Substitutions in an antibody Fv against a bacterial carrier domain-containing protein

The target was a bacterial carrier domain-containing protein: MSLEKNIAEVFALPESAVVDGLALSDIPAWDSLAHMMLIVRLEETYQIQFSGDEIADLRSVGDIRATLQGHGASV

The starting Fv, numbered sequentially along each chain, was: VH: EVQLVQSGAEVKKPGASVKVSCKASGYTFTSLVIHWVRQAPGQGLEWIGYIITDAGYPTYRRKFQGRVTMTADTSTSTVYMELSSLRSEDTAVYYCARRYSRRQGLGFYYWGQGTLVTVSS VL: DVQVTQSPSSLSASVGDRVTITCRSSQSVGEVLGIIFLSWYLHKPGKAPQLLIYEASKRVSGVPDRFSGSGSGTDFTLTISSLQPEDFATYYCQQKHSEQLTFGQGTKVEIK

Folding the sequences together gives this model.
């Protein structure tokens, strides 16, 4: 399942709306619970663990992609 | 250097539609969303919705659902807001606006100059 | 829908006065990772609104330090510590809750 589809499912967005420039603060469903649900889903999908600093610093879809790439994920 | 330049004033009759444009410059158009806000005479500011410009994906305030359509043309760095079935209470100045950056929370730092739409019989 | 009520709706004050405007939301204002979805604007006739405060308490660069914001949850405050002639304007708070952004009805500040 693509990164875009994983993000879209967590936030109840169409997959086409998930673009790197999309700020999390512009996503209607973005709240603290949804943020942590996203983290858990990505950790399970890509078999990685985010640090606390990484979790706090994710602000856009592009940030998510870059951080996953830094953990060696093919995204 | 960031500028949002809107189309000129419009006069419309009840039942008609209006389409306002907002041309962006001085930044990468696809990197941030554009919001629309209006102010009727003697009234406060009212948020209408926004569009994710790269995806062409809009989100509308519930009040306007079904009457508003927002679109984006990335080749011209322009967003459009179309409001249909106009009523006299839709007379207002319409603004496009965006946040300062992706990393900041709510707050529209950049605004268009406003477009007066007058709906009269 | 979330209701956002400002108090007072209008006020008259003299240059040098301390002015306090409150913003009350019917539901808790959105907050994620310490980012509070509450902002304050200044609006003068014939001009576009001007952002003063974002994330409840952060002053936009170039905004004078006489403007300050505070609050959390449902209750927020904009304070002008010493009113200046250029501060004659209408002030708006704006919040996000769920999928909707809502402005308060505005507070008109008139200089005596």
């Amino acid at each position: 399942m693509s990164l875009e589809k994983n993000i879209a499912e967590v936030f109840a967005l169409p997959e086409s709306a998930v673009v790197d420039g999309l700020a999390l603060s512009d996503i209607p469903a973005w709240d603290s619970l949804a943020h942590m649900m996203l983290i858990v889903r990505l950790e399970e999908t890509y078999q990685i663990q985010f640090s606390g600093d990484e979790i706090a610093d994710l602000r856009s879809v592009g940030d998510i992609r870059a951080t996953l790439q830094g953990h060696g994920a093919s995204v | 250097e960031v500028q949002l330049v809107q189309s000129g004033a419009e006069v419309k009759k009840p039942g008609a539609s209006v389409k306002v444009s907002c041309k962006a410059s001085g930044y990468t158009f696809t990197s941030l969303v554009i919001h629309w806000v209006r102010q009727a005479p003697g009234q406060g500011l009212e948020w209408i919705g926004y569009i994710i410009t790269d995806a062409g994906y809009p989100t509308y305030r519930r009040k306007f659902q079904g009457r508003v359509t927002m679109t984006a043309d990335t080749s011209t760095s322009t967003v459009y807001m179309e409001l249909s079935s106009l009523r006299s209470e839709d007379t207002a100045v319409y603004y496009c606006a965006r946040r300062y950056s992706r990393r900041q929370g709510l707050g529209f730092y950049y605004w268009g100059q406003g477009t007066l739409v007058t709906v009269s019989s | 829908d979330v209701q956002v009520t400002q108090s007072p709706s209008s006020l008259s004050a003299s240059v040098g006065d301390r002015v306090t405007i409150t913003c009350r939301s019917s539901q808790s204002v959105g907050e994620v990772l310490g980012i509070i979805f509450l902002s304050w604007y200044l609006h003068k006739p014939g001009k576009a609104p001007q952002l003063l405060i974002y994330e409840a308490s952060k002053r936009v660069s170039g905004v004078p330090d006489r403007f300050s914001g505070s609050g959390s949850g449902t209750d927020f405050t904009l304070t002008i510590s010493s009113l200046q002639p250029e501060d004659f304007a209408t002030y708006y708070c704006q919040q996000k809750h769920s999928e909707q952004l809502t402005f308060g009805q505005g507070t008109k500040v008139e200089i005596k």

All structures and effects on binding were computed predictions, not measurements.

The first candidate combined heavy-chain V33Y with light-chain L33Y, and the prediction was a large loss in affinity. The valine had rested against target D26, and the leucine against target H35 and A56. No reliable binding geometry emerged with the tyrosines. A ring may have been too bulky at either site, and the starting design remained the parent sequence.

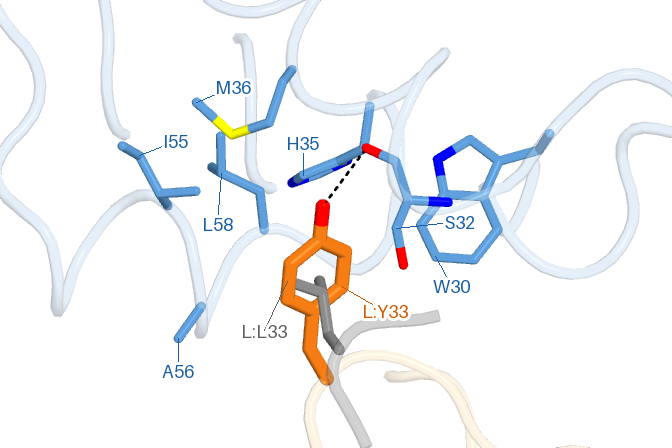
Light-chain L33Y is shown with the old side chain gray, the new one orange, and target residues including H35 and A56 blue. Here and below, any dashes link polar atoms that lie close in one sampled model; the text counts only contacts that most of the models share.

Light-chain K96L and E99R came next, and predicted binding worsened greatly. The lysine had hydrogen-bonded to the target backbone at S25 and I27, while the glutamate lay against target P28. The candidate could not be placed with confidence. A leucine side chain cannot donate hydrogen bonds, although the nearby charge reversal may also have mattered.

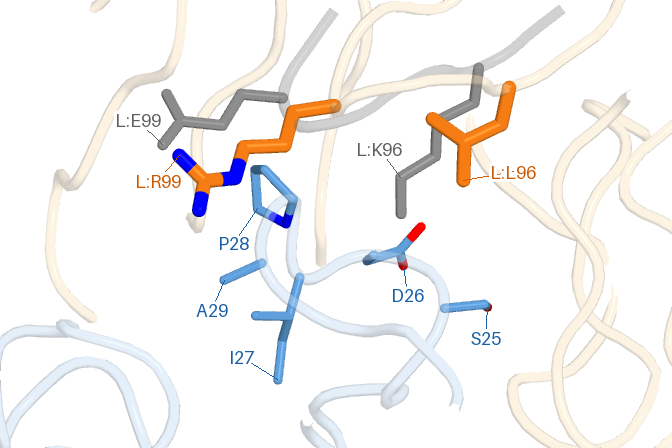
Light-chain K96L and E99R are shown with target S25, I27 and P28.

For modelled binding, heavy-chain V33I with light-chain V32I was strongly detrimental. The heavy-chain valine had touched target D26, and the light-chain valine target W30 and D31. Each gained only one carbon, yet the complex became uncertain, suggesting little spare room at one site or both.

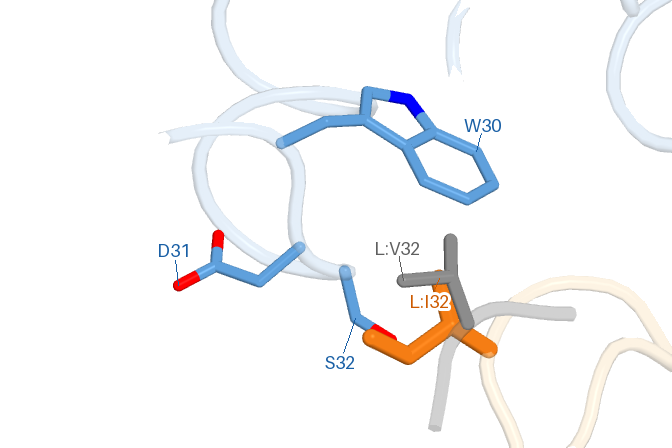
Light-chain V32I is shown with target W30, D31 and S32.

Heavy-chain A55Q and Y57I were read as a large loss in predicted affinity. In CDR-H2, the alanine had met target A17 and the tyrosine had covered target P14 and A17. With no dependable structure for the candidate, crowding by glutamine and loss of the flat aromatic surface both remained plausible causes.

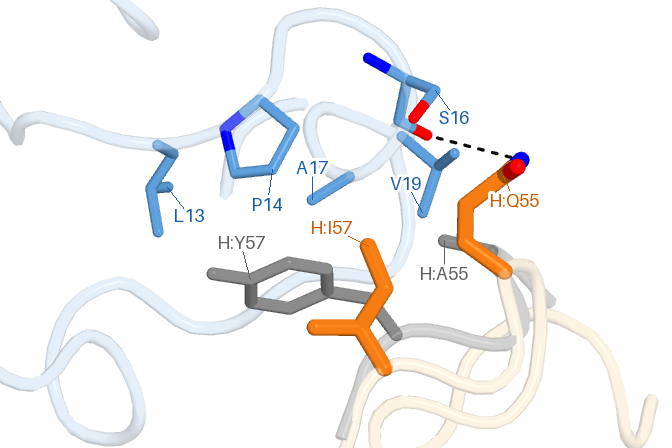
Heavy-chain A55Q and Y57I are shown with target P14, S16 and A17.

With heavy-chain R102N and light-chain L33N, predicted binding improved. The CDR-H3 arginine had simply rested on target G21 and A23, whereas asparagine hydrogen-bonded to the G21 backbone and touched target A23 and S60. In CDR-L1, asparagine kept the leucine's contact with target A56 and formed hydrogen bonds to target H35 and the I55 backbone. Elsewhere, heavy-chain H35 gained a hydrogen bond to target D26, and light-chain E55 a salt bridge with target R59. Short amides apparently suited the exposed polar groups, and this candidate became the parent sequence.

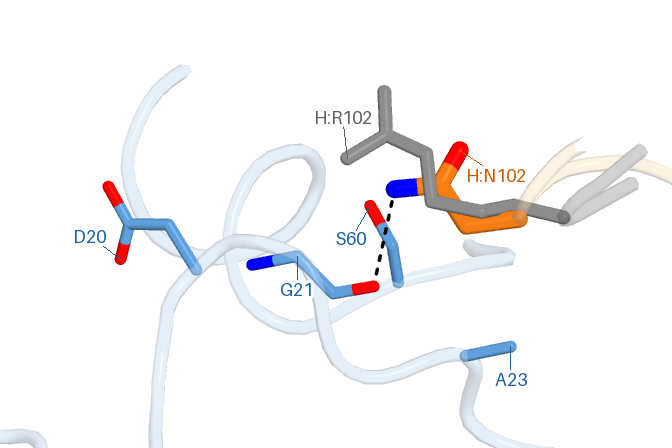
Heavy-chain R102N is shown with target G21, A23 and S60.

Heavy-chain I52V with N102P was detrimental to computed binding. Valine touched target V19 where isoleucine had touched target L22. Proline stayed beside target G21 and A23 but, having no donor, lost the backbone hydrogen bond. Heavy-chain V33 and A55 also lost their contacts with target D26 and A17, so the cost may have spread beyond the substituted sites.

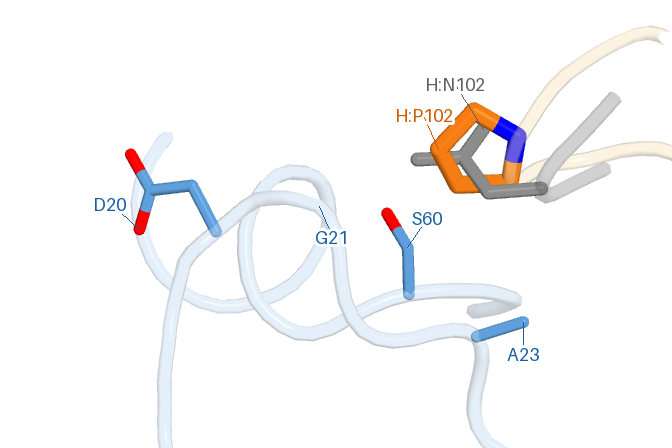
Heavy-chain N102P is shown with target G21, A23 and S60.

The prediction for heavy-chain Y50L and I52R was a steep fall in affinity. The tyrosine had hydrogen-bonded to the target D26 backbone and touched target P28, while the isoleucine lay against target L22. No credible complex was obtained. Removing the hydroxyl or bringing a charge against a hydrophobic residue could each have been responsible.

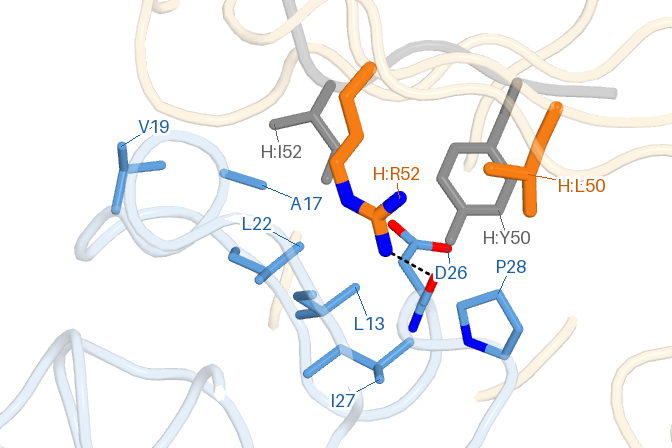
Heavy-chain Y50L and I52R are shown with target L22, D26 and P28.

When light-chain V32I was paired with light-chain E99L, predicted binding worsened. Isoleucine retained the valine's contacts with target W30 and D31 but not those with target S32 and H35. Leucine met target P28 as glutamate had. Hydrogen bonds from light-chain E31 to target S32 and from light-chain K96 to the target I27 backbone disappeared, which may explain the decline.

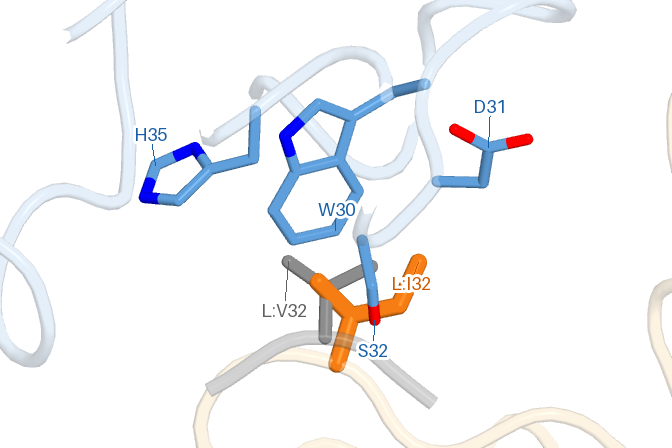
Light-chain V32I is shown with target W30, D31, S32 and H35.

The single reversion heavy-chain N102R was strongly detrimental to predicted binding. Arginine made a hydrogen bond to target S60 but gave up the one to the target G21 backbone. Its neighbour, heavy-chain R103, lost a hydrogen bond to the target D57 backbone and its packing against target R59. This isolated the value of the asparagine, which probably both engaged the target and helped seat the loop.

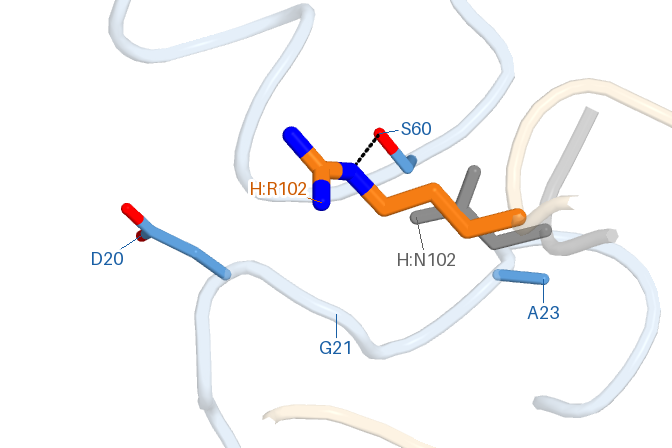
Heavy-chain N102R is shown with target G21, A23 and S60.

Light-chain V32I on its own gave a predicted gain in affinity. Isoleucine again kept target W30 and D31 while releasing S32 and H35, but now the adjacent light-chain N33 settled against target H35 and hydrogen-bonded to the target L58 backbone. Some heavy-chain contacts were lost, including the bond from heavy-chain H35 to target D26, so the contacts explained the gain only partly. The earlier losses involving this substitution probably arose from its partners, heavy-chain V33I and light-chain E99L, or from the combinations. This candidate became the parent sequence.

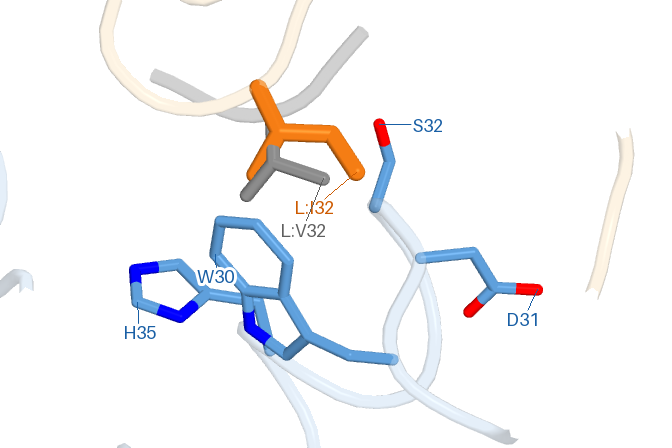
Light-chain V32I is shown beside target W30, D31, S32 and H35.

Heavy-chain R99H and light-chain E55M followed, and modelled binding worsened sharply. The arginine had supplied a hydrogen bond to target S25 and a salt bridge with target D26, whereas the glutamate only grazed target R59 in this parent sequence. The candidate had no well-defined placement. Histidine, shorter and mostly uncharged, was probably a poor partner for aspartate, though its effect was not isolated.

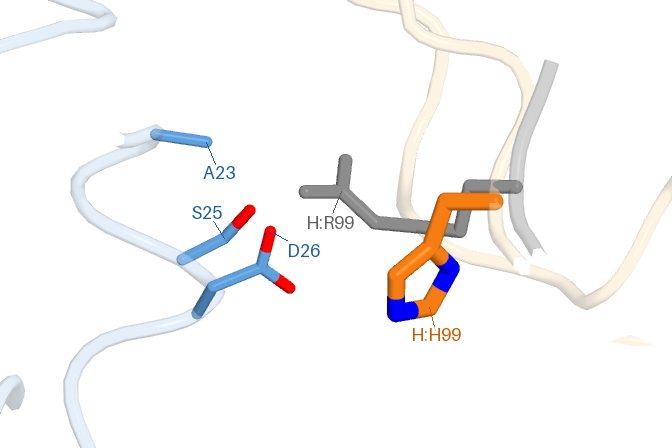
Heavy-chain R99H is laid onto the parent sequence's pose, with target A23, S25 and D26.

For predicted binding, heavy-chain N102S was highly detrimental. Serine remained in contact with target G21 and A23 but made no hydrogen bond to the G21 backbone, presumably because it was too short. Proline and arginine had lacked the same bond, suggesting that the site required a donor of a particular reach.

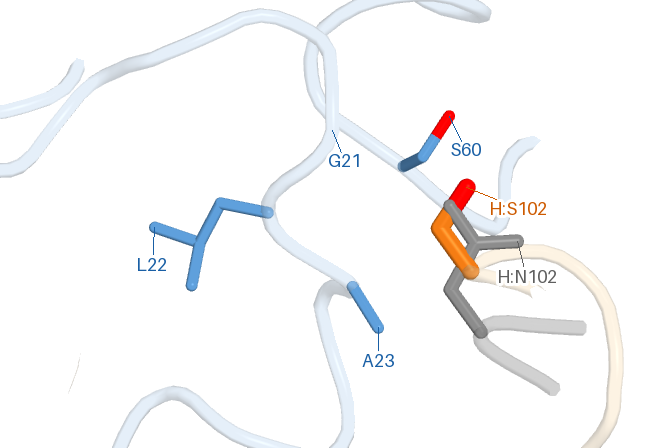
Heavy-chain N102S is shown with target G21, A23 and S60.

Heavy-chain R103W with light-chain N33F was read as a large loss in computed affinity. The arginine had formed salt bridges with target D57 and D63, and the asparagine had hydrogen-bonded to target H35 and the backbone of target I55 and L58. No trustworthy arrangement was found. The aromatic replacements probably added bulk while sacrificing these polar interactions.

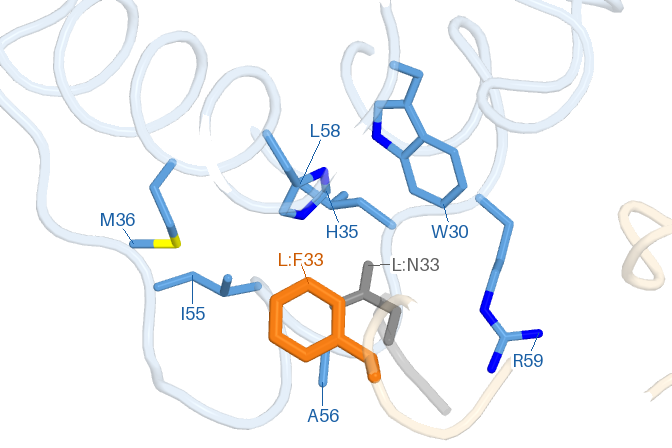
Light-chain N33F is shown with target H35, I55, A56 and L58.

With heavy-chain Q104L alone, predicted binding worsened greatly. The glutamine had only brushed target S25, yet leucine left the complex unresolved. The contacts did not explain this, although an effect on the shape of CDR-H3 was possible.

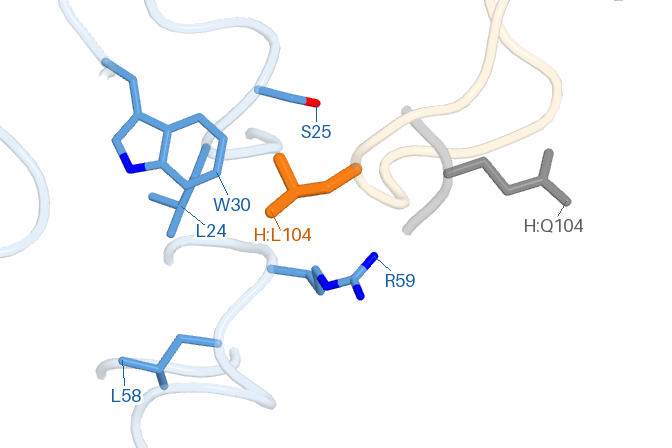
Heavy-chain Q104L is laid onto the parent sequence's pose, with target S25, W30 and R59.

Heavy-chain L32P with I52M was strongly beneficial to predicted binding. The CDR-H1 leucine had made no lasting contact, whereas proline lay against target V19, G21 and L22. Methionine kept the isoleucine's contact with target L22 and also reached target L13 and I27. Together, the compact ring and the flexible chain appeared to cover this hydrophobic patch more fully, and both were carried into the parent sequence.

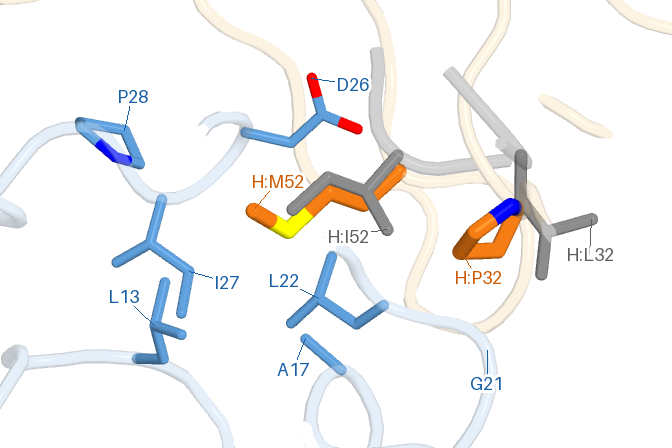
Heavy-chain L32P and I52M are shown with target L13, G21, L22 and I27.

For heavy-chain P32D and D54I, the prediction was a loss in affinity. Aspartate held none of the proline's contacts with target V19, G21 and L22, while isoleucine merely touched target V19 as its predecessor had. Heavy-chain M52 lost target I27, though light-chain I35 gained target W30. Uncovering the hydrophobic patch was a likely cause, and the parent sequence was retained.

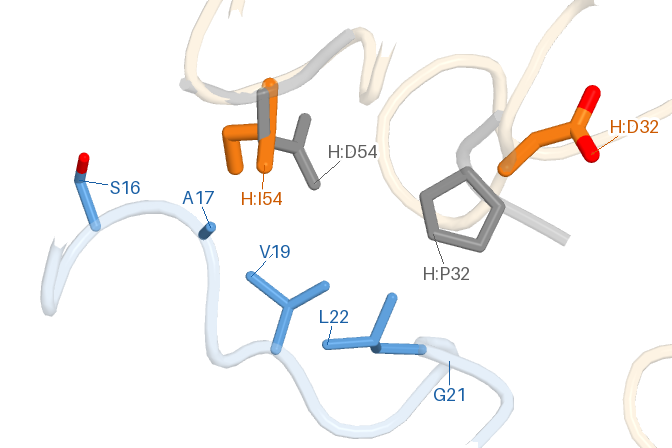
Heavy-chain P32D and D54I are shown with target V19, G21 and L22.

The best design carried heavy-chain L32P, I52M and R102N with light-chain V32I and L33N. Its interface was modelled with confidence, and its predicted binding was far better than that of the starting design.

Its sequence was: VH: EVQLVQSGAEVKKPGASVKVSCKASGYTFTSPVIHWVRQAPGQGLEWIGYIMTDAGYPTYRRKFQGRVTMTADTSTSTVYMELSSLRSEDTAVYYCARRYSNRQGLGFYYWGQGTLVTVSS VL: DVQVTQSPSSLSASVGDRVTITCRSSQSVGEINGIIFLSWYLHKPGKAPQLLIYEASKRVSGVPDRFSGSGSGTDFTLTISSLQPEDFATYYCQQKHSEQLTFGQGTKVEIK

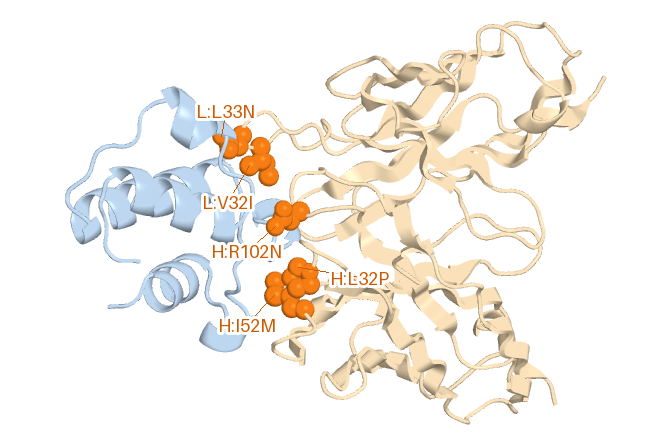
The final complex is shown with the target pale blue, the binder pale orange, and side chains that differ from the start as orange spheres.

Overall, the predictions favored short amides where the target exposed its backbone: heavy-chain N102 at target G21, and light-chain N33 at target I55, A56 and L58, beside target H35. They favored nonpolar packing from heavy-chain P32 and M52 over target L13, V19, L22 and I27, and from light-chain I32 against target W30. Of these choices, only heavy-chain N102 and light-chain I32 were supported by single substitutions.

The favored designs also kept heavy-chain R99 opposite target D26, heavy-chain R103 opposite target D57 and D63, and the donors heavy-chain Y50 and light-chain K96 at the backbone of target D26 and S25. The predictions argued against arginine, proline or serine at heavy-chain 102 and leucine at heavy-chain 104. Less directly, from paired substitutions, they argued against enlarging heavy-chain V33, placing aromatic rings at light-chain 33, introducing charge at heavy-chain 32 or 52, and trading polar anchors for hydrophobic side chains.